# Mutational analysis of a nanobody designed against a RelE family toxin

The target was the RelE family toxin component of a Capnocytophaga toxin-antitoxin system.

Target sequence: MKTKWTINAKLALFNTLDYWTERNDSETYSNKIIVETEKALKEIQENPYQKKYYSEKINLYLKIFFKGKFALYYRIIEEETTIWIIDFRSTKQKPLF

Starting nanobody, numbered sequentially along the chain: QVQLQESGGGLVMTGGSLRLSCAVSGRTDGIFMIAWFRQAPGKEREFVSGMLAGDIFIYSADSVKDRFTISRDKTKNTVYLQMNSLKPEDTAVYYCAAGRSYKDRDIYNPDKADYWGQGTQVTVSS

In silico complex, binder last:
């Protein structure tokens, strides 16, 4: 399955990278976030239909990664053979479910 | 300081294939963008294919979209351009480029790149 990102999810990722780069006056942590996001995407591709973090009500999956600090929310569109990344959040933000 | 070295160019017949390599060395942390550009004689340098935020976002020029594939091997710090179904109009010097600023997300613009390789010649004969 290929992955695609909604406009909102792309903006959320870039805003997160901006926040940490500005706060730390360094790109080091933002680069770690990128690496950990790549790992999380590969794990999602390997086992997209996991049941532990799934909401039937809104048909949305959750992947928590980077030692519990960040979350990817995704939806599977089987007709397109595509995993859609719907949102990217810090776990300090209000969860979608 | 980031150093980029291209390899894999050469002479190939129309319809043939080549794989270009870009070896990335030095302070590679903080690289946000890696892309391939090309320049034919008498023409401006143009975007071919690239990746942003590691390999999370991949883009290719429409003229090569279904023929060229960008990829990387993280263990070797090497980025590849697999070129299939080559045509005479693909003849150019191919450059690997890298950039650090994710605020400048215009991967198509060569002015956003901070580092460039020396280039590798690809010649496609009929």
């Amino acid at each position: 399955m290929k992955t695609k990102w909604t406009i909102n999810a792309k903006l959320a990722l870039f805003n997160t990278l901006d926040y940490w780069t500005e706060r730390n006056d360094s790109e080091t942590y933002s680069n770690k976030i990128i690496v950990e996001t790549e790992k999380a995407l590969k794990e999602i591709q390997e086992n997209p239909y996991q049941k532990k973090y799934y909401s039937e009500k809104i048909n949305l999956y959750l992947k928590i990664f980077f030692k519990g600090k960040f979350a990817l929310y995704y939806r599977i569109i089987e007709e397109e053979t595509t995993i859609w990344i719907i949102d990217f959040r810090s776990t300090k933000q209000k969860p979608l479910f | 300081q980031v150093q980029l070295q291209e390899s894999g160019g050469g002479l190939v017949m129309t319809g043939g294939s080549l794989r270009l390599s870009c070896a990335v060395s030095g302070r590679t942390d903080g690289i946000f963008m890696i892309a391939w550009f090309r320049q034919a004689p008498g023409k401006e340098r143009e975007f071919v294919s690239g990746m942003l935020a590691g390999d999370i976002f991949i883009y290719s020029a429409d003229s090569v979209k279904d023929r060229f594939t960008i990829s990387r091997d993280k263990t070797k710090n090497t980025v590849y351009l697999q070129m299939n179904s080559l045509k005479p109009e693909d003849t150019a010097v191919y450059y690997c480029a890298a950039g650090r600023s994710y605020k400048d997300r215009d991967i198509y613009n060569p002015d956003k790149a901070d580092y460039w390789g020396q280039g590798t010649q690809v010649t496609v004969s009929s």

All structures and outcomes below were predicted rather than measured, and may not reflect real binding.

## 1. F57N

F57N was tested, and predicted binding dropped sharply. In the parent sequence, F57 of the binder's CDR2 lay against target W5, K10, L13 and F14, whereas the variant could not be placed reliably on the target. A small polar amide was probably a poor substitute for a phenyl ring on this largely nonpolar patch.

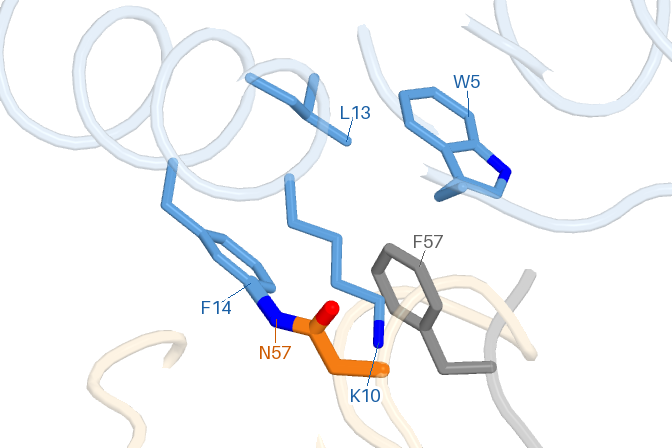
F57N beside target W5, K10, L13 and F14, with the old side chain gray, the new one orange and target residues blue. Each close-up shows one of several predicted models, with close polar atoms joined by dashes; the text counts only contacts that most of the models share.

## 2. F32Y

Versus the parent sequence, F32Y was predicted to be an equally good binder. F32 in CDR1 had touched target F14 and I34, and tyrosine retained only the F14 contact. The position apparently accommodated an added hydroxyl without benefiting from it, and F32 was kept.

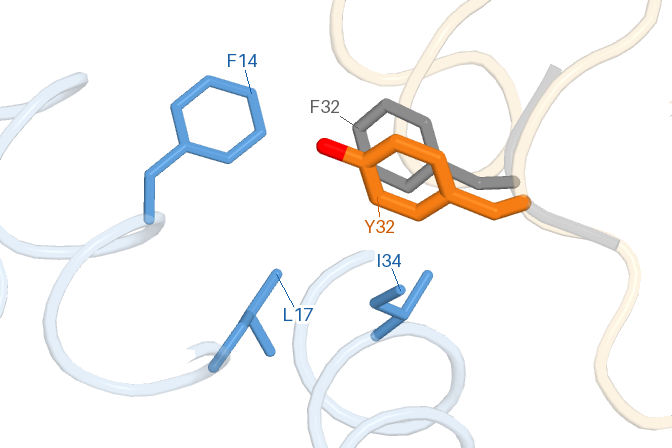
F32Y with target F14, L17 and I34.

## 3. F57L

The modelled affinity of F57L was lower than that of the parent sequence. Leucine still met target W5, K10 and F14 but no longer reached L13. Binder F32 and R105 left target F14, and R105 lost its salt bridge to target D18, while binder F32 and D104 picked up target N31 and F14, respectively. Hydrophobicity alone seemed insufficient to replace the broad, flat ring.

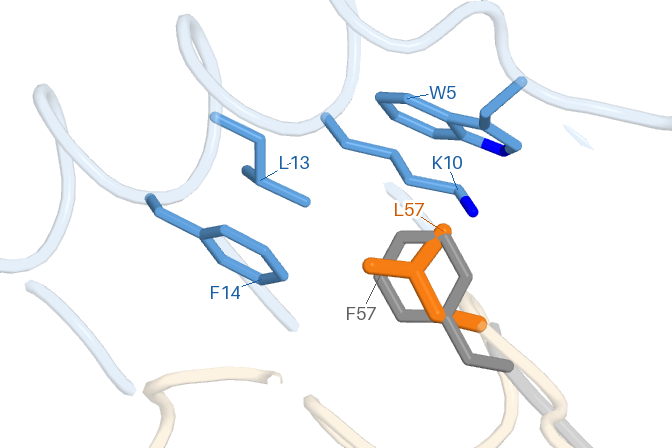
F57L with target W5, K10, L13 and F14.

## 4. Y59D

Within the binder's CDR2, Y59D left the expected affinity essentially unaltered. Y59 had only grazed target K10, and aspartate formed no persistent contact despite a charge complementary to lysine. Binder I56 gained a contact with target I34, but position 59 appeared too peripheral to matter, and the mutation was not retained.

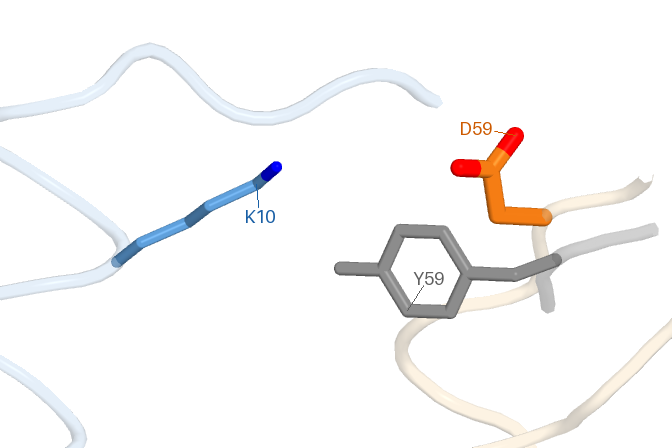
Y59D with target K10.

## 5. Y102W

When Y102W was introduced, binding held steady according to the model. Y102 in CDR3 had rested on target L17, D18, T21 and E27, hydrogen bonding to D18, T21 and the L17 backbone. Tryptophan covered F14, L17 and D18, kept a hydrogen bond to D18 and formed a backbone hydrogen bond with E27. The gains and losses plausibly cancelled, and the parent sequence stood.

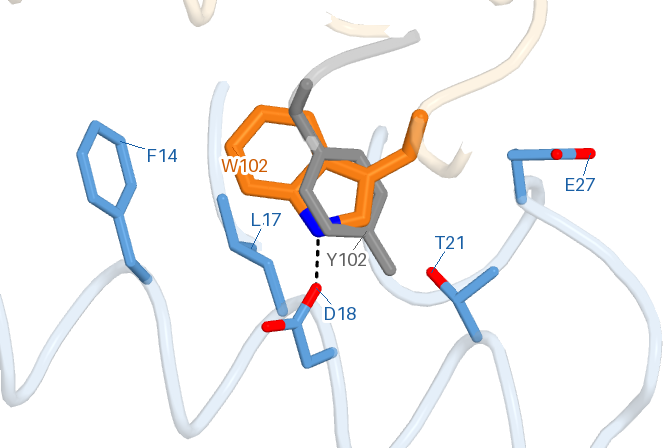
Y102W with target F14, L17, D18, T21 and E27.

## 6. R100Y

Relative to the parent sequence, R100Y was predicted to bind about as well. Both arginine and tyrosine at this CDR3 position made only marginal contact with target E27. The positive charge therefore seemed to contribute little in this pose, and the mutation was not carried forward.

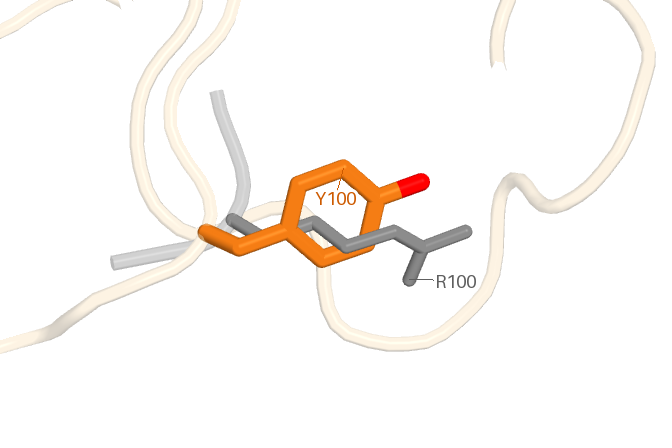
R100Y, with no target residue near enough to be drawn.

## 7. I56F

The computed affinity of I56F fell below that of the parent sequence. I56 in CDR2 had nestled among target W5, T37, E38 and L41, while the variant gave no dependable docking arrangement. The larger, rigid ring may not have fitted the space that isoleucine occupied.

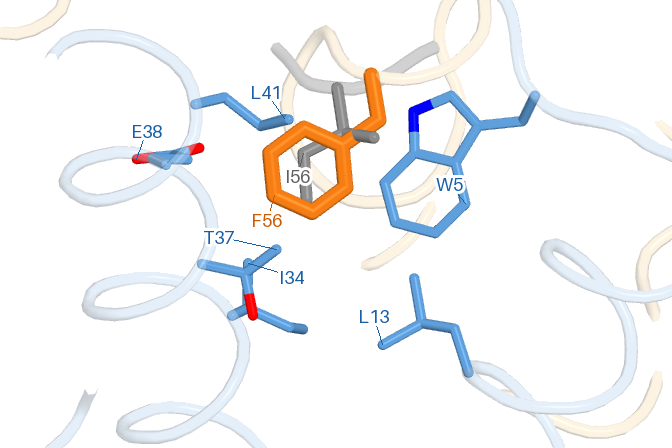
I56F with target W5, L13, I34, T37, E38 and L41.

## 8. G30S

In CDR1, G30S had no appreciable effect on predicted affinity. Glycine had brushed target E27 and N31, and serine brushed only E27. A small polar side chain appeared neither to obstruct nor to strengthen this edge of the interface, and G30 remained.

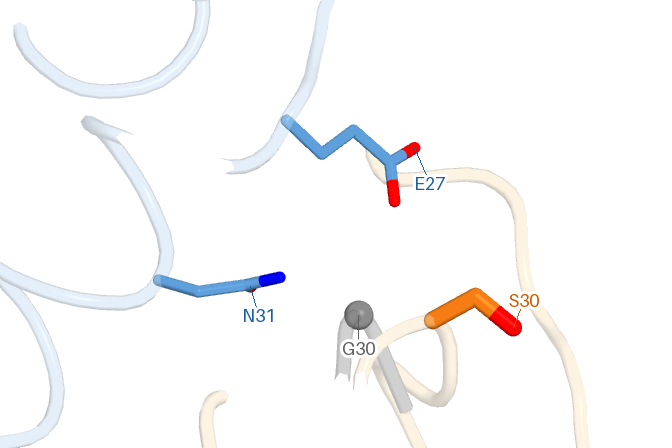
G30S with target E27 and N31.

## 9. A53L

A53L was tested, and modelled binding rose. Alanine at this CDR2 position had reached only target I34, whereas leucine also engaged L13, F14 and L17, probably filling a hydrophobic space that a methyl group had left open.

Neighboring contacts rearranged as well. Binder Y102 moved from target L17 and T21 to F14, binder F32 lost target F14, and binder D104 formed a salt bridge with target K10. The A53L variant became the parent sequence.

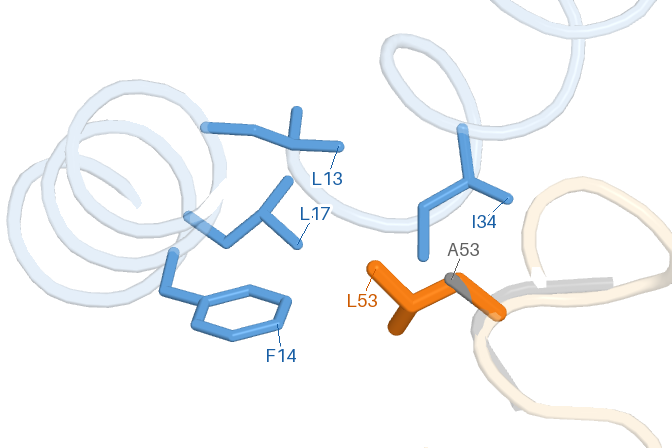
A53L with target L13, F14, L17 and I34.

## 10. G54Y

Against the new parent sequence, G54Y was predicted to be a comparable binder. Glycine in CDR2 had made only glancing contact with target I34 and E38, while tyrosine lay across I34, V35 and E38. However, binder D55 lost its backbone hydrogen bond with target E38, which may have offset the added packing. The mutation was not adopted.

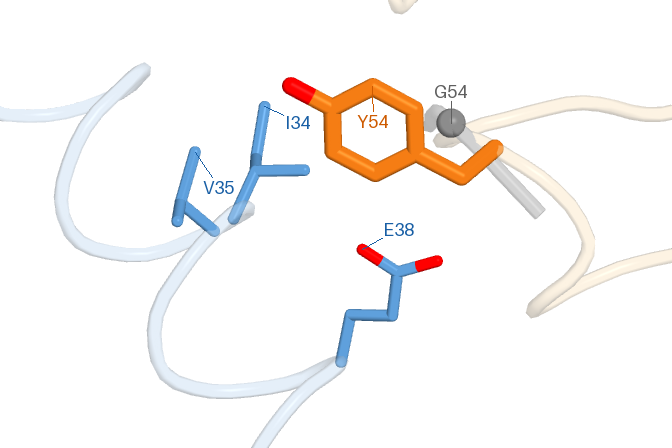
G54Y with target I34, V35 and E38.

## 11. Y102F

The expected affinity of Y102F matched that of the parent sequence. Y102 had contacted target F14 and D18 and hydrogen bonded to D18; phenylalanine instead settled against L17, E27, S30 and I34. Binder R105 regained target F14 and its salt bridge to D18, while binder D104 lost its bridge to target K10. CDR3 thus seemed to have several equivalent arrangements, and Y102 was kept.

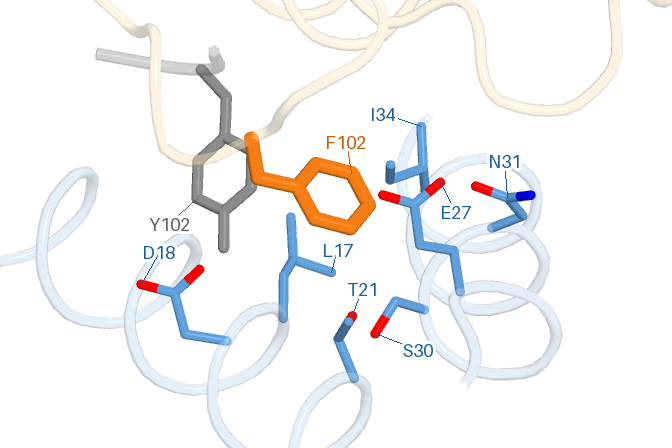
Y102F with target L17, D18, T21, E27, S30, N31 and I34.

## 12. F57I

The F57I mutation greatly decreased the binder's predicted affinity. Isoleucine maintained contact with target K10 and F14 but lost W5 and L13, and the salt bridge between binder D104 and target K10 disappeared. As with leucine, an aliphatic side chain apparently could not span the patch covered by phenylalanine.

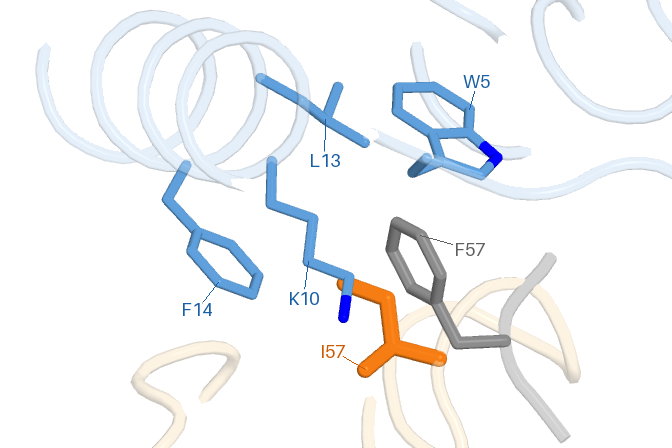
F57I with target W5, K10, L13 and F14.

## 13. F57Y

With F57Y, binding fell steeply in the model. The contacts of F57 with target W5, K10, L13 and F14 gave way to an uncertain pose, so aromaticity alone was not enough. The hydroxyl may have been crowded or buried without a partner, although no reliable structure was available to show this.

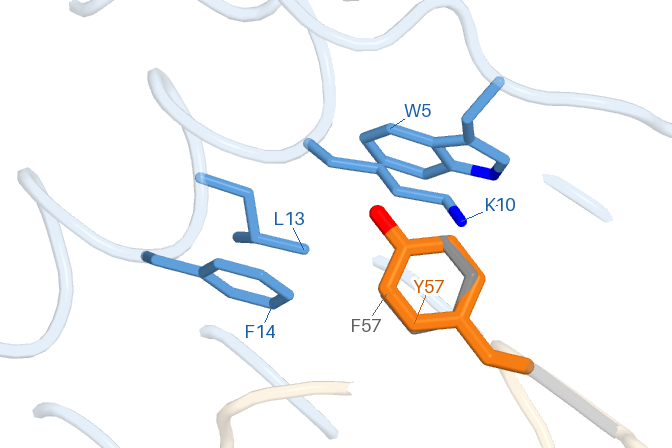
F57Y, laid onto the parent sequence's pose, with target W5, K10, L13 and F14.

## 14. D55V

Compared with the parent sequence, D55V was predicted to be the weaker binder. D55 in CDR2 had made a backbone hydrogen bond with target E38, while holding its negative charge close to that glutamate. Valine instead contacted target W5, L13 and T37 in a shifted pose, and binder L53 lost target L13, F14 and L17. Losing the hydrogen bond and that packing probably outweighed any relief of charge repulsion.

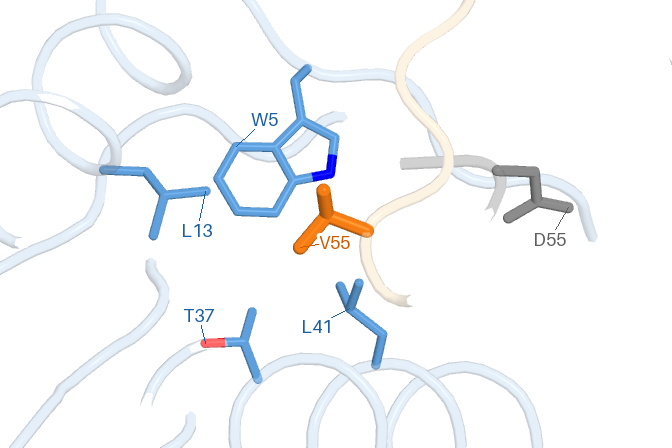
D55V, with the old binder laid onto the new pose, beside target W5, L13, T37 and L41.

## 15. L53V

The modelled affinity of L53V was about the same as that of the parent sequence. Valine lost target L13 but preserved the contacts with F14, L17 and I34, and binder Y102 regained target L17. A somewhat smaller hydrophobic side chain appeared adequate here, though L53 was retained.

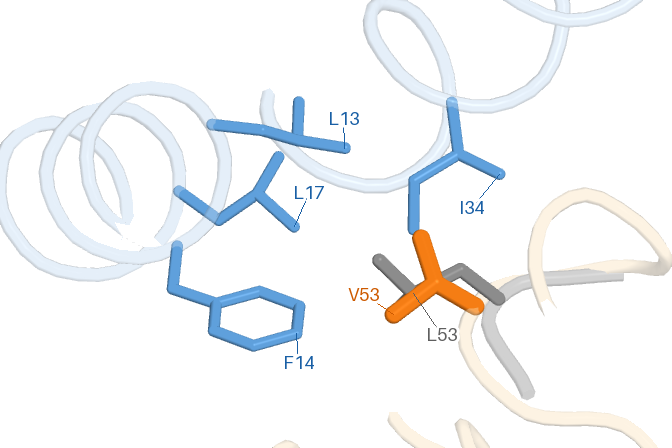
L53V with target L13, F14, L17 and I34.

## 16. D55T

Within the binder, D55T caused a large decrease in computed affinity. Whereas aspartate had supported a backbone hydrogen bond with target E38, the threonine variant yielded no trustworthy pose. Threonine and valine both branch at the beta carbon, a shape that this part of the loop may not tolerate.

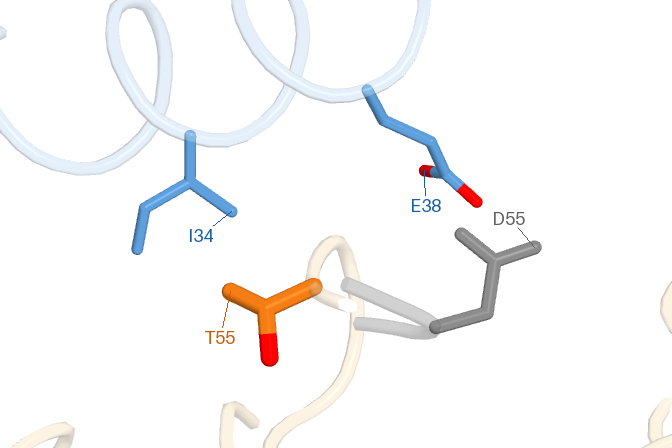
D55T with target I34 and E38.

## 17. D55S

D55S was tested, and predicted binding increased. Serine preserved the backbone hydrogen bond with target E38 and replaced the nearby like charge with a further hydrogen bond to that residue. Binder I56 also gained contact with target L13.

Because valine and threonine had also removed the charge, the benefit probably required a small, unbranched hydrogen bond donor. This variant, carrying A53L/D55S, became the parent sequence.

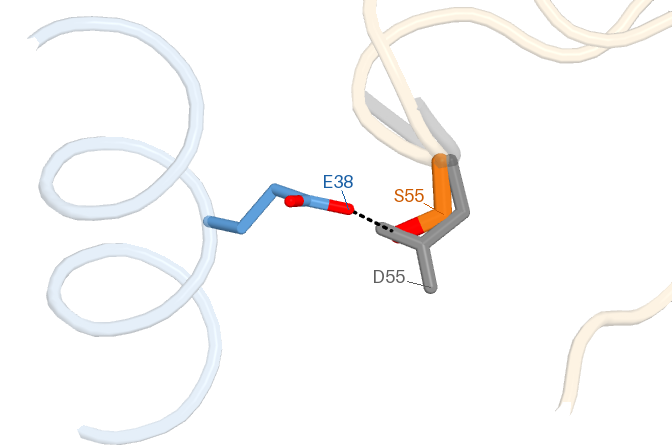
D55S with target E38.

## 18. F32N

Versus the parent sequence, F32N was predicted to be a far weaker binder. F32 had leaned on target E27 and I34, whereas asparagine only skimmed N31 and I34, and binder L53 lost target L13. Given the earlier tolerance of tyrosine, a bulky ring here seemed to support both the direct contact and the adjacent packing. The mutation was discarded.

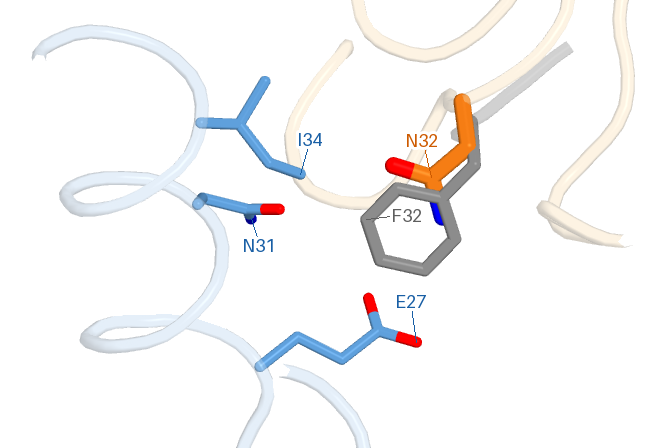
F32N with target E27, N31 and I34.

## Final design and requirements of the target

The best design was A53L/D55S. It was predicted to bind far better than the starting nanobody, with moderate confidence in the modelled interface.

Final sequence: QVQLQESGGGLVMTGGSLRLSCAVSGRTDGIFMIAWFRQAPGKEREFVSGMLLGSIFIYSADSVKDRFTISRDKTKNTVYLQMNSLKPEDTAVYYCAAGRSYKDRDIYNPDKADYWGQGTQVTVSS

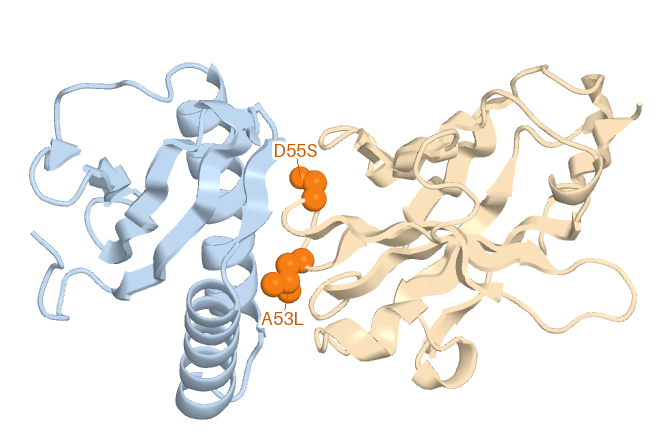
The final complex, with the target pale blue, the binder pale orange and the A53L/D55S side chains as orange spheres.

The predictions favored close hydrophobic packing by CDR2 against the target's helical surface and strand residue W5. Binder position 57 called for phenylalanine over target W5, K10, L13 and F14. Position 56 suited isoleucine, which ultimately touched target W5, L13, I34, T37, E38 and L41. Position 53 favored leucine or valine against target F14, L17 and I34, and position 32 in CDR1 accepted phenylalanine or tyrosine.

Polar contacts bordered this core. Target E38 was best served by serine at binder position 55 and also formed a salt bridge with framework R72. Binder R100 and D104 paired with target E27 and K10 in the final model, although their contributions there were not tested. Binder position 102, near target L17 and D18, tolerated tyrosine, tryptophan or phenylalanine, and the mutations tried at 30, 54, 59 and 100 made little difference.

The predictions argued against asparagine, leucine, isoleucine or tyrosine at binder position 57, phenylalanine at 56 and asparagine at 32. At position 55, they favored avoiding both a negative charge beside target E38 and a beta-branched side chain.